Side-chain chemistry of a minibinder against an actinomycete CSD domain-containing protein

This site on a CSD domain-containing protein from Actinomycetes poses a problem of mixed chemistry. Its helices and loops present greasy side chains alongside charged ones, so a binder has to cover hydrocarbon without stranding a charge away from water. Every structure here, and every gain, loss or tie in binding, is a computational estimate rather than a measurement.

Target sequence: MVKGSIVSFDRTKGYGFVAPESGGEDVFVHVNDLLDDKSLMVPGRTVEFILDQGDRGPKASQVKVEWTERSRSRPEPRSLGAEADDADDMCDVLSVADLEHELTEMLLHAVPALPGSQILEVRKRVVALAQSHGWVDR

Starting minibinder, 81 residues: SIKSQTTFQITLTIVEELAAYVAELRRQGFSRSQAERKMREKAEELAKRLHKESGGLVSEDEVRTIALSLAEFLTKIFFAN

Co-folded model of the target and the binder:
Amino acid sequence: MVKGSIVSFDRTKGYGFVAPESGGEDVFVHVNDLLDDKSLMVPGRTVEFILDQGDRGPKASQVKVEWTERSRSRPEPRSLGAEADDADDMCDVLSVADLEHELTEMLLHAVPALPGSQILEVRKRVVALAQSHGWVDR
Amino acid sequence: SIKSQTTFQITLTIVEELAAYVAELRRQGFSRSQAERKMREKAEELAKRLHKESGGLVSEDEVRTIALSLAEFLTKIFFAN
Repeated sequence: MVKGSIVSFDRTKGYGFVAPESGGEDVFVHVNDLLDDKSLMVPGRTVEFILDQGDRGPKASQVKVEWTERSRSRPEPRSLGAEADDADDMCDVLSVADLEHELTEMLLHAVPALPGSQILEVRKRVVALAQSHGWVDR
Repeated sequence: SIKSQTTFQITLTIVEELAAYVAELRRQGFSRSQAERKMREKAEELAKRLHKESGGLVSEDEVRTIALSLAEFLTKIFFAN
């Protein structure tokens, strides 16, 4: 594991660069190589990573924001349990409960004319479809 | 009300068509960003079609709001990492 500082990270493009603590060339990092939520990839924070060889030079893999930066720098990320849940199965599939919560919130704002019973029916249908395709409960 | 019942039927139709479409996009190996674009395009097509099928009872803008919101949500769920 190598330590470095985030130089930049573009959440929209899904990539950025890390300056190794040892010095040298900035190392490319892609969002798919993050072990933590990309919202933690803030310039100036310290990360740990594995230095690998990519097609276009060195790249970072298994990138993790250092524990002290996660717990000391910001109050928002105190729900580290959610990140542990994300790491349990190396899957990013939402649980049924998370799906239902987010969907209910979205429907209340997008289709405010529907009574609650119809919102629940729409929600039930979306959950059933997601389950039939294996996108939840994995 | 008739408008509420029509909006409900429209919403269910959008769910079914977008869920089938996004599942197909994932099966074909499209990236999340490609799928997001294709899902928005499909939502716009649904807005025009379902507004017309409602006889104008639900405006195209109302249907578009529902379709785009569901497209964004379904793409997020089906392409979660």

The binder meets the target with its first and third helices. Each variant is compared with the parent sequence, meaning the best design so far, and all mutations are in the binder.

The first variant is Phe8→Ile + Ala80→Gly. Phe8, in helix 1, lies against target Leu114, Gln118, Glu121 and Val122, while loop residue Ala80 has no lasting contact. Versus the parent sequence, this variant is probably a far weaker binder. It cannot be placed reliably on the target. A β-branched side chain may be a poor substitute for the ring, though the glycine could contribute.

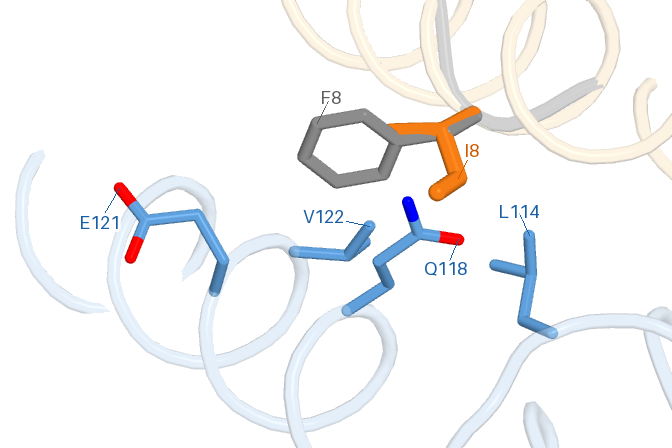
Phe8→Ile overlaid on the parent pose by target Leu114, Gln118, Glu121 and Val122, with the old side chain gray, the new one orange and target residues blue. Throughout, dashed lines are the polar contacts of just the one model drawn; the text follows the consensus of the predictions, so the two can differ.

Lys3→Tyr changes a helix 1 residue with no steady partner. The mutant should bind about as well as the parent sequence does. Tyrosine finds no partner either, which likely explains the indifference, and Lys3 stays.

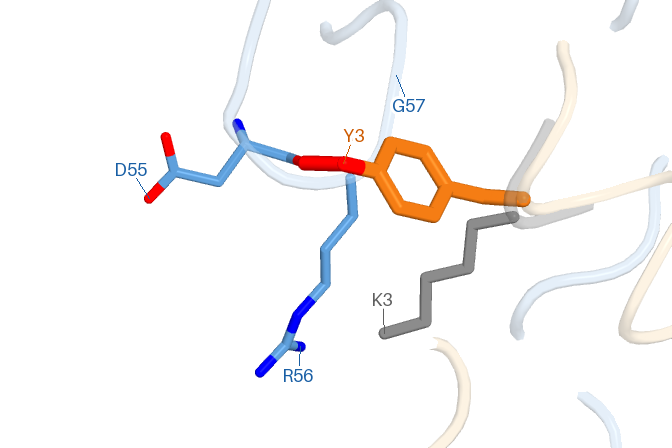
Lys3→Tyr in the new pose, with target Asp55, Arg56 and Gly57.

Phe8→Gly + Arg26→Leu + Phe78→Tyr removes the ring at position 8, replaces a helix 1 arginine resting on target Trp135, and adds a hydroxyl to a helix 3 ring touching target Ala130 and His133. The combination is predicted to be detrimental to binding. No dependable bound arrangement emerges. Glycine gives up packing and tends to loosen helices, but any of the three mutations could be responsible.

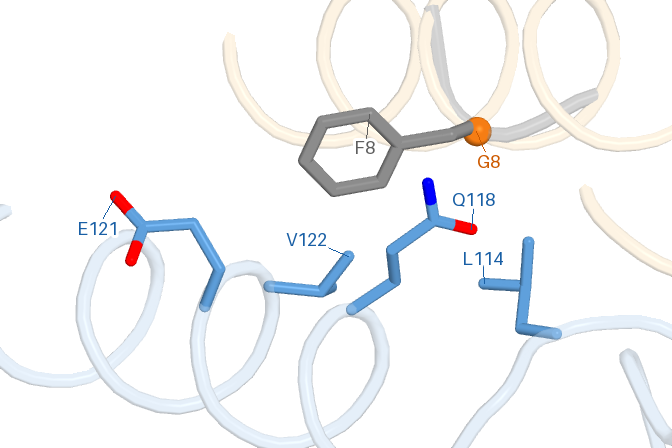
Phe8→Gly overlaid on the parent pose, with target Leu114, Gln118, Glu121 and Val122.

Arg26→Val + Phe73→Glu alters the same arginine together with Phe73, which reaches from helix 3 to target Leu99, Glu102, Leu103 and Met106. Our model estimates that binding is greatly diminished. The docking is again uncertain, but a carboxylate among hydrophobic residues and beside another acid would plausibly be costly. The valine's share is unknown.

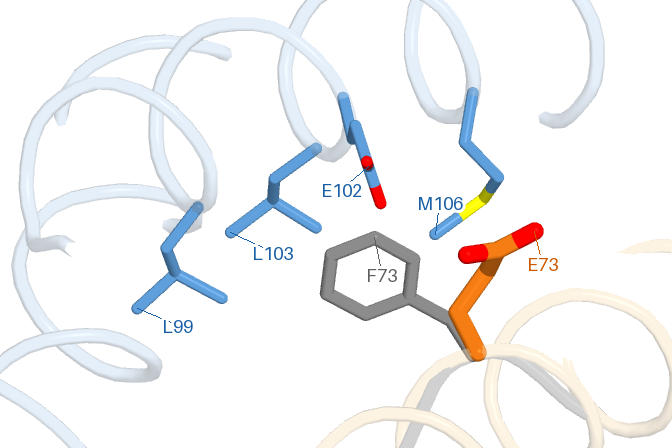
Phe73→Glu overlaid on the parent pose, with target Leu99, Glu102, Leu103 and Met106.

Ser4→Ile + Glu16→Asp affects helix 1, where Ser4 hydrogen-bonds to target Gln118 and Glu16 lies along target Arg125 in a salt bridge. This variant is probably a stronger binder than the parent sequence, and takes its place. Ile4 grazes target Ala113, Leu114, Pro115 and Gln118, while Asp16 keeps the salt bridge without the packing. Light hydrophobic cover or a shorter, less flexible acid might help, and the two cannot be separated here.

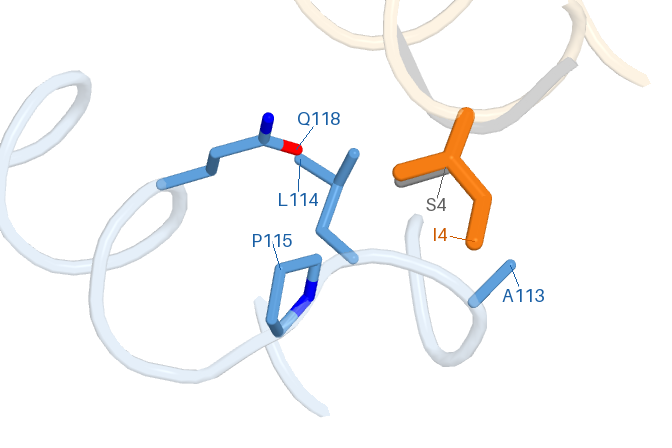
Ser4→Ile in the new pose, with target Ala113, Leu114, Pro115 and Gln118.

Next is Ile2→Pro + Gln5→Asp + Ser33→Glu. In helix 1, Gln5 brushes target Gln118 and Ile2 makes no stable contact, nor does Ser33 in helix 2. The mutant should bind more avidly, and it becomes the parent sequence. Contacts at these positions are essentially unchanged and do not explain the gain. Proline and aspartate often suit the beginning of a helix, so an effect on the binder's own fold is conceivable.

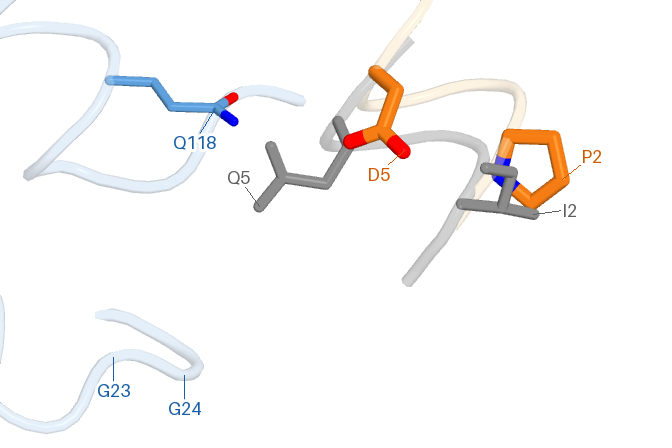
Gln5→Asp and Ile2→Pro, with target Gly23, Gly24 and Gln118.

Leu12→Gln + Phe73→Leu involves both contact helices. Leu12 now sits against target Val122 and Arg125, and Phe73 covers the patch around target Leu103. Applied to this binder, the pair is predicted to harm binding. Gln12 only skims target Val122, and Leu73 retains target Glu102, Leu103 and Met106 but misses Leu99. Thinner hydrophobic packing at one or both positions is the likely cause.

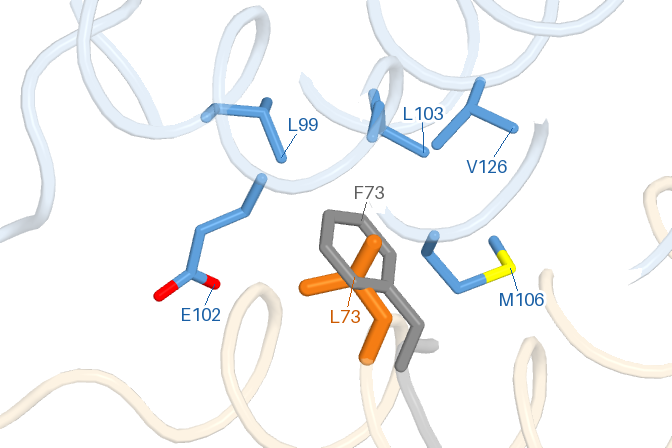
Phe73→Leu, with target Leu99, Glu102, Leu103, Met106 and Val126.

Lys76→His replaces the helix 3 lysine that pairs with target Glu102. Our model estimates no real change in binding, and Lys76 stays. The salt bridge disappears, binder Thr65 leaves target Ala110, and binder Phe78 moves from target Ala130 and His133 to Trp135. The ion pair seems dispensable, as is common where water competes for both charges.

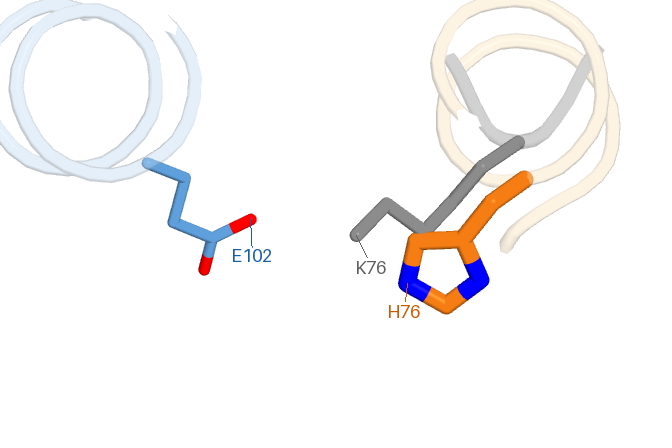
Lys76→His, with target Glu102.

In Arg26→Met + Leu74→Gln, the outgoing arginine currently forms a salt bridge with target Asp137, and Leu74 in helix 3 just reaches target Val126. Versus the parent sequence, this is probably an equally good binder, and it is not kept. Met26 rests on target Trp135, while Gln74 has no steady contact. Binder Val15 picks up target Arg125, but binder Ala23 and Phe78 lose target His133, so gains and losses may cancel.

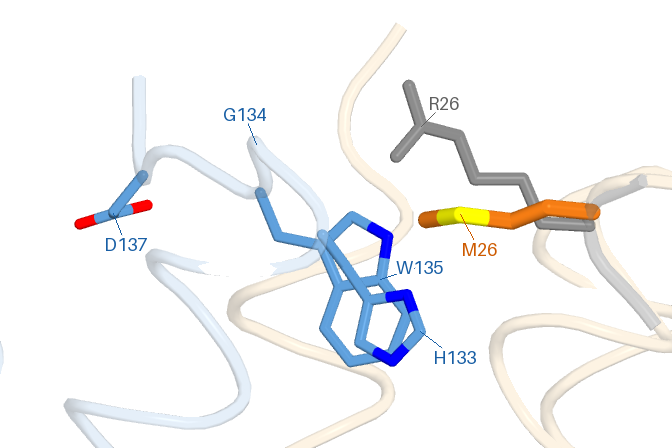
Arg26→Met, with target His133, Gly134, Trp135 and Asp137.

Thr65→Val exchanges a hydroxyl for a methyl where helix 3 meets target Ala110. The mutant should bind much as the parent sequence does. Valine has nearly the same shape and makes the same contact, suggesting that the hydroxyl matters little. Thr65 is retained.

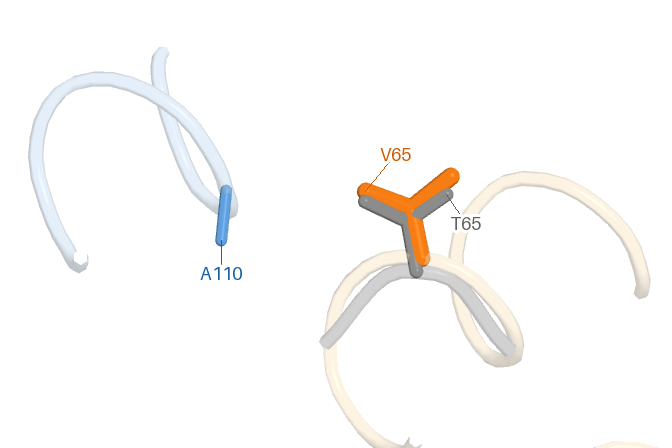
Thr65→Val, with target Ala110.

Phe8→Val + Phe78→Gln replaces the rings beside target Val122 and His133, respectively. The pair is predicted to be severely detrimental to binding. Val8 holds target Leu114 and Gln118 but loses Glu121 and Val122, while Gln78 lies against target Trp135 and hydrogen-bonds to it. The binder shifts, its Asp16 parting from target Arg125 and its Ala23 from target His133. A short, branched residue at position 8 is again suspect, although glutamine may share the blame.

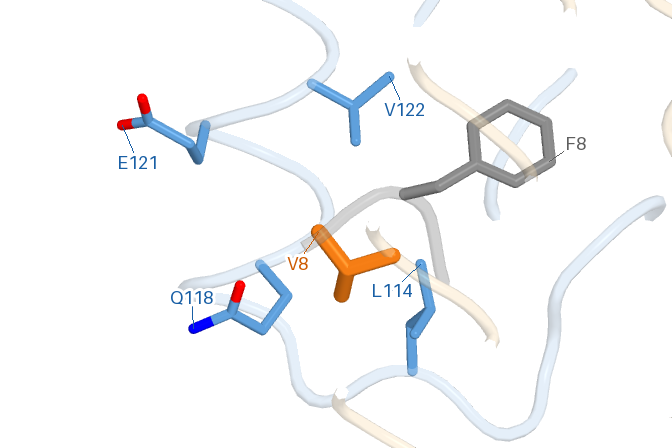
Phe8→Val, with target Leu114, Gln118, Glu121 and Val122.

Thr7→Leu + Lys52→Glu changes a helix 1 residue touching target Leu114 and a helix 2 residue with no regular contact. Our model estimates that binding stays about level, so neither is adopted. Leu7 adds target Val111, but binder Thr65 loses target Ala110, perhaps trading one small hydrophobic contact for another.

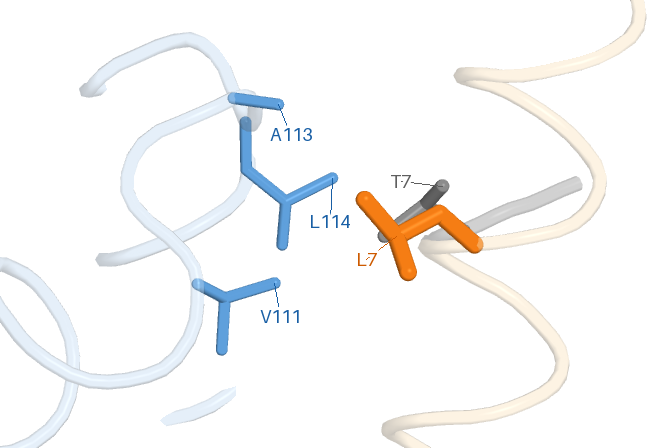
Thr7→Leu, with target Val111, Ala113 and Leu114.

Phe8→Gln changes only the ring that spans target Leu114, Gln118, Glu121 and Val122. Versus the parent sequence, this variant is probably the weaker binder. Gln8 stays against target Leu114 and Gln118 and hydrogen-bonds to Glu121, but no longer reaches Val122. Binder Asp5 also gains a hydrogen bond to target Gln118. These polar interactions apparently fail to repay the lost packing, since the same groups could already bond with water.

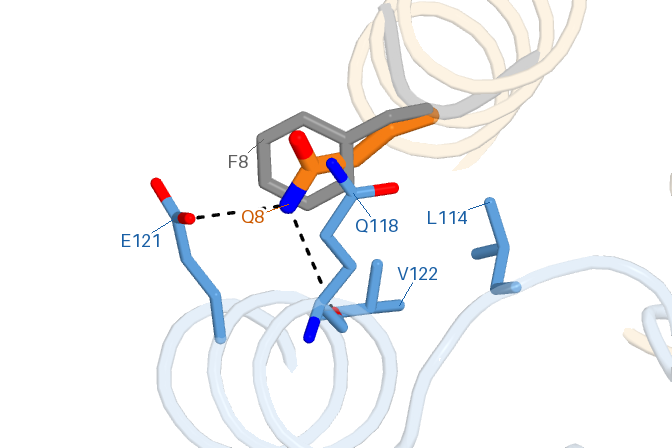
Phe8→Gln in the new pose, with target Leu114, Gln118, Glu121 and Val122.

Ile4→Lys + Thr11→Met lengthens two helix 1 side chains, Ile4 lightly touching the target around Pro115 and Thr11 resting on target Val122. The mutant should bind far less avidly than the parent sequence. Yet Lys4 meets target Pro115 and pairs with target Glu25, and Met11 spans target Val111, Leu114 and Val122. Meanwhile binder Phe8, Ala23 and Phe78 lose target Leu114, His133 and Ala130, respectively. Methionine may crowd Phe8, or lysine may tug the helix aside. Added contacts need not mean a better fit.

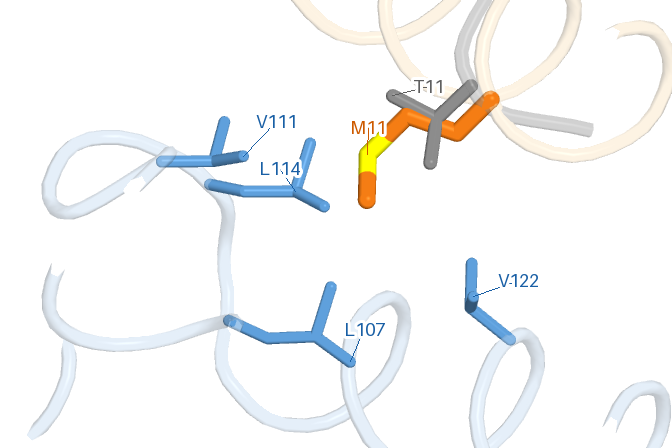
Thr11→Met, with target Leu107, Val111, Leu114 and Val122.

Phe78→Ala trims the side chain against target Ala130 and His133 to a methyl group. Applied to this binder, it is predicted to be beneficial for binding, and it joins the parent sequence. Ala78 now contacts target Trp135, as do binder Val22 and Ala23. Removing the ring probably lets that tryptophan settle between helices 1 and 3, and here the credit belongs to a single mutation.

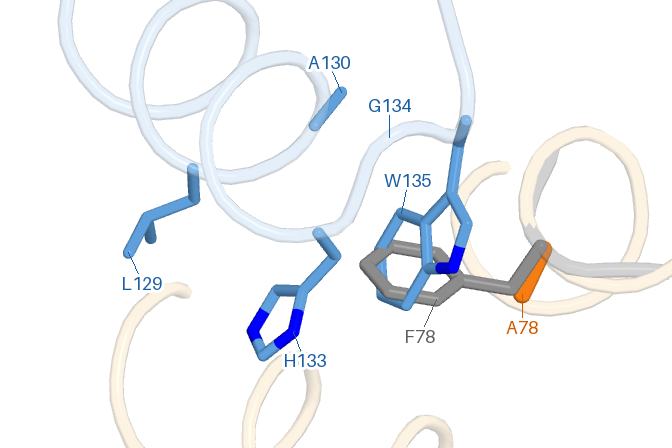
Phe78→Ala, with target Leu129, Ala130, His133, Gly134 and Trp135.

Phe8→Lys + Phe73→Leu replaces the ring beside target Glu121 and the ring on the target's Leu103 patch, which now also reaches Val126. Our model estimates essentially unchanged binding, and the parent sequence stands. Lys8 runs along target Gln118 and Glu121, forming a salt bridge with the latter, while Leu73 touches target Leu99 and Leu103. Binder Ala19 switches from target Leu129 to Trp135. Lysine's long stem and complementary charge may substitute for the ring. The tolerance of Leu73 also hints that Leu12→Gln drove the earlier loss, though the backgrounds differ.

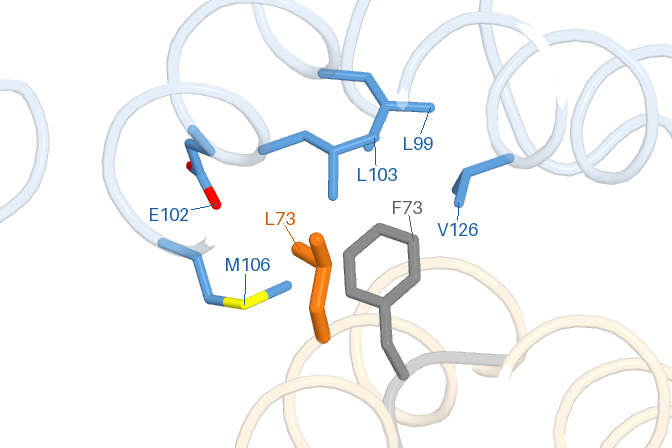
Phe73→Leu, with target Leu99, Glu102, Leu103, Met106 and Val126.

Ala80→Arg puts a long, charged side chain at a loop position with no steady partner. The mutant should bind about as the parent sequence does, and is not carried forward. Arg80 leans on target Leu94, a contact that is presumably too peripheral to matter much.

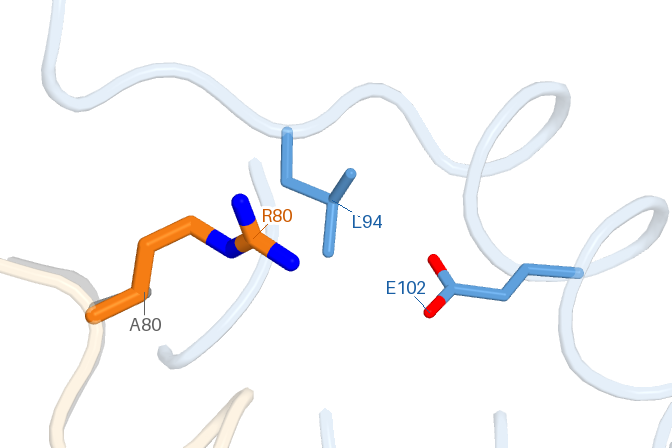
Ala80→Arg in the new pose, with target Leu94 and Glu102.

Thr7→Leu + Phe8→Leu changes neighbors that share target Leu114, with Phe8 also covering target Gln118, Glu121 and Val122. This variant is probably as good a binder as the parent sequence, which stays in place. Leu8 keeps only target Leu114 and Gln118, but Leu7 adds target Val111 and binder Ile4 settles onto target Pro115. That extra packing may compensate, and leucine suits a helix better than the β-branched isoleucine and valine do.

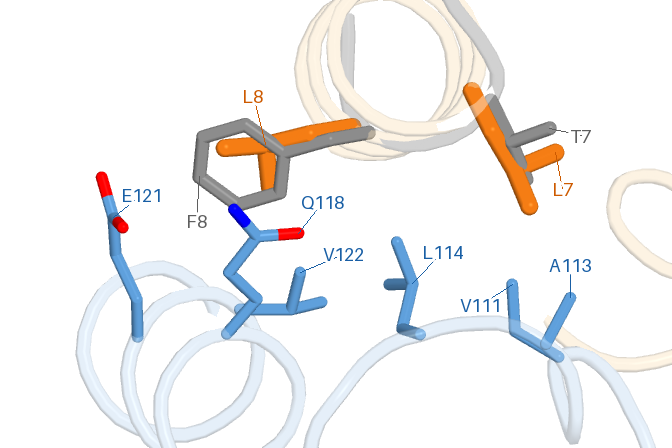
Phe8→Leu and Thr7→Leu, with target Val111, Ala113, Leu114, Gln118, Glu121 and Val122.

The best design overall carries Ile2→Pro + Ser4→Ile + Gln5→Asp + Glu16→Asp + Ser33→Glu + Phe78→Ala. It is predicted to bind far better than the starting design, and its interface is modelled with confidence.

Final sequence: SPKIDTTFQITLTIVDELAAYVAELRRQGFSREQAERKMREKAEELAKRLHKESGGLVSEDEVRTIALSLAEFLTKIAFAN

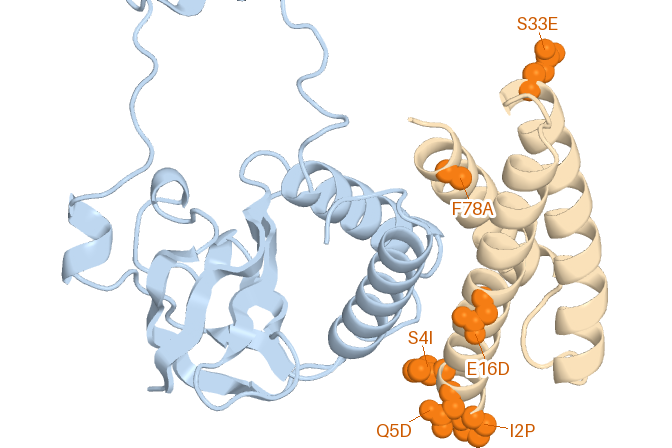
The final complex, with the target pale blue, the binder pale orange and side chains that differ from the start as orange spheres.

For this target, the predictions favor a largely hydrophobic face built from two helices. On helix 1, binder Thr7, Phe8, Thr11, Leu12, Val15 and Ala19 follow target Leu114, Val122, Val126 and Leu129, with binder Asp16 pairing with target Arg125. Phenylalanine is the safest choice at position 8, although lysine and leucine are tolerated in the combinations tried. Ile4 with Asp16, and Pro2 with Asp5 and Glu33, are favored only as groups. On helix 3, binder Ile66, Leu70, Phe73 and Ile77 cover target Val111, Met106, Leu103 and Leu99, and position 73 appears to want a sizable nonpolar side chain. Position 78 does best as alanine, which seems to leave room for target Trp135 beside binder Val22 and Ala23. The substitutions tried singly at binder positions 3, 65, 76 and 80 make little difference.

The predictions argue directly against glutamine at binder position 8 and against keeping phenylalanine at 78. With less certainty, because the mutations come in combinations, they also discourage glycine or β-branched residues at 8, an acid at 73, a polar residue at 12, and lysine at 4 together with methionine at 11.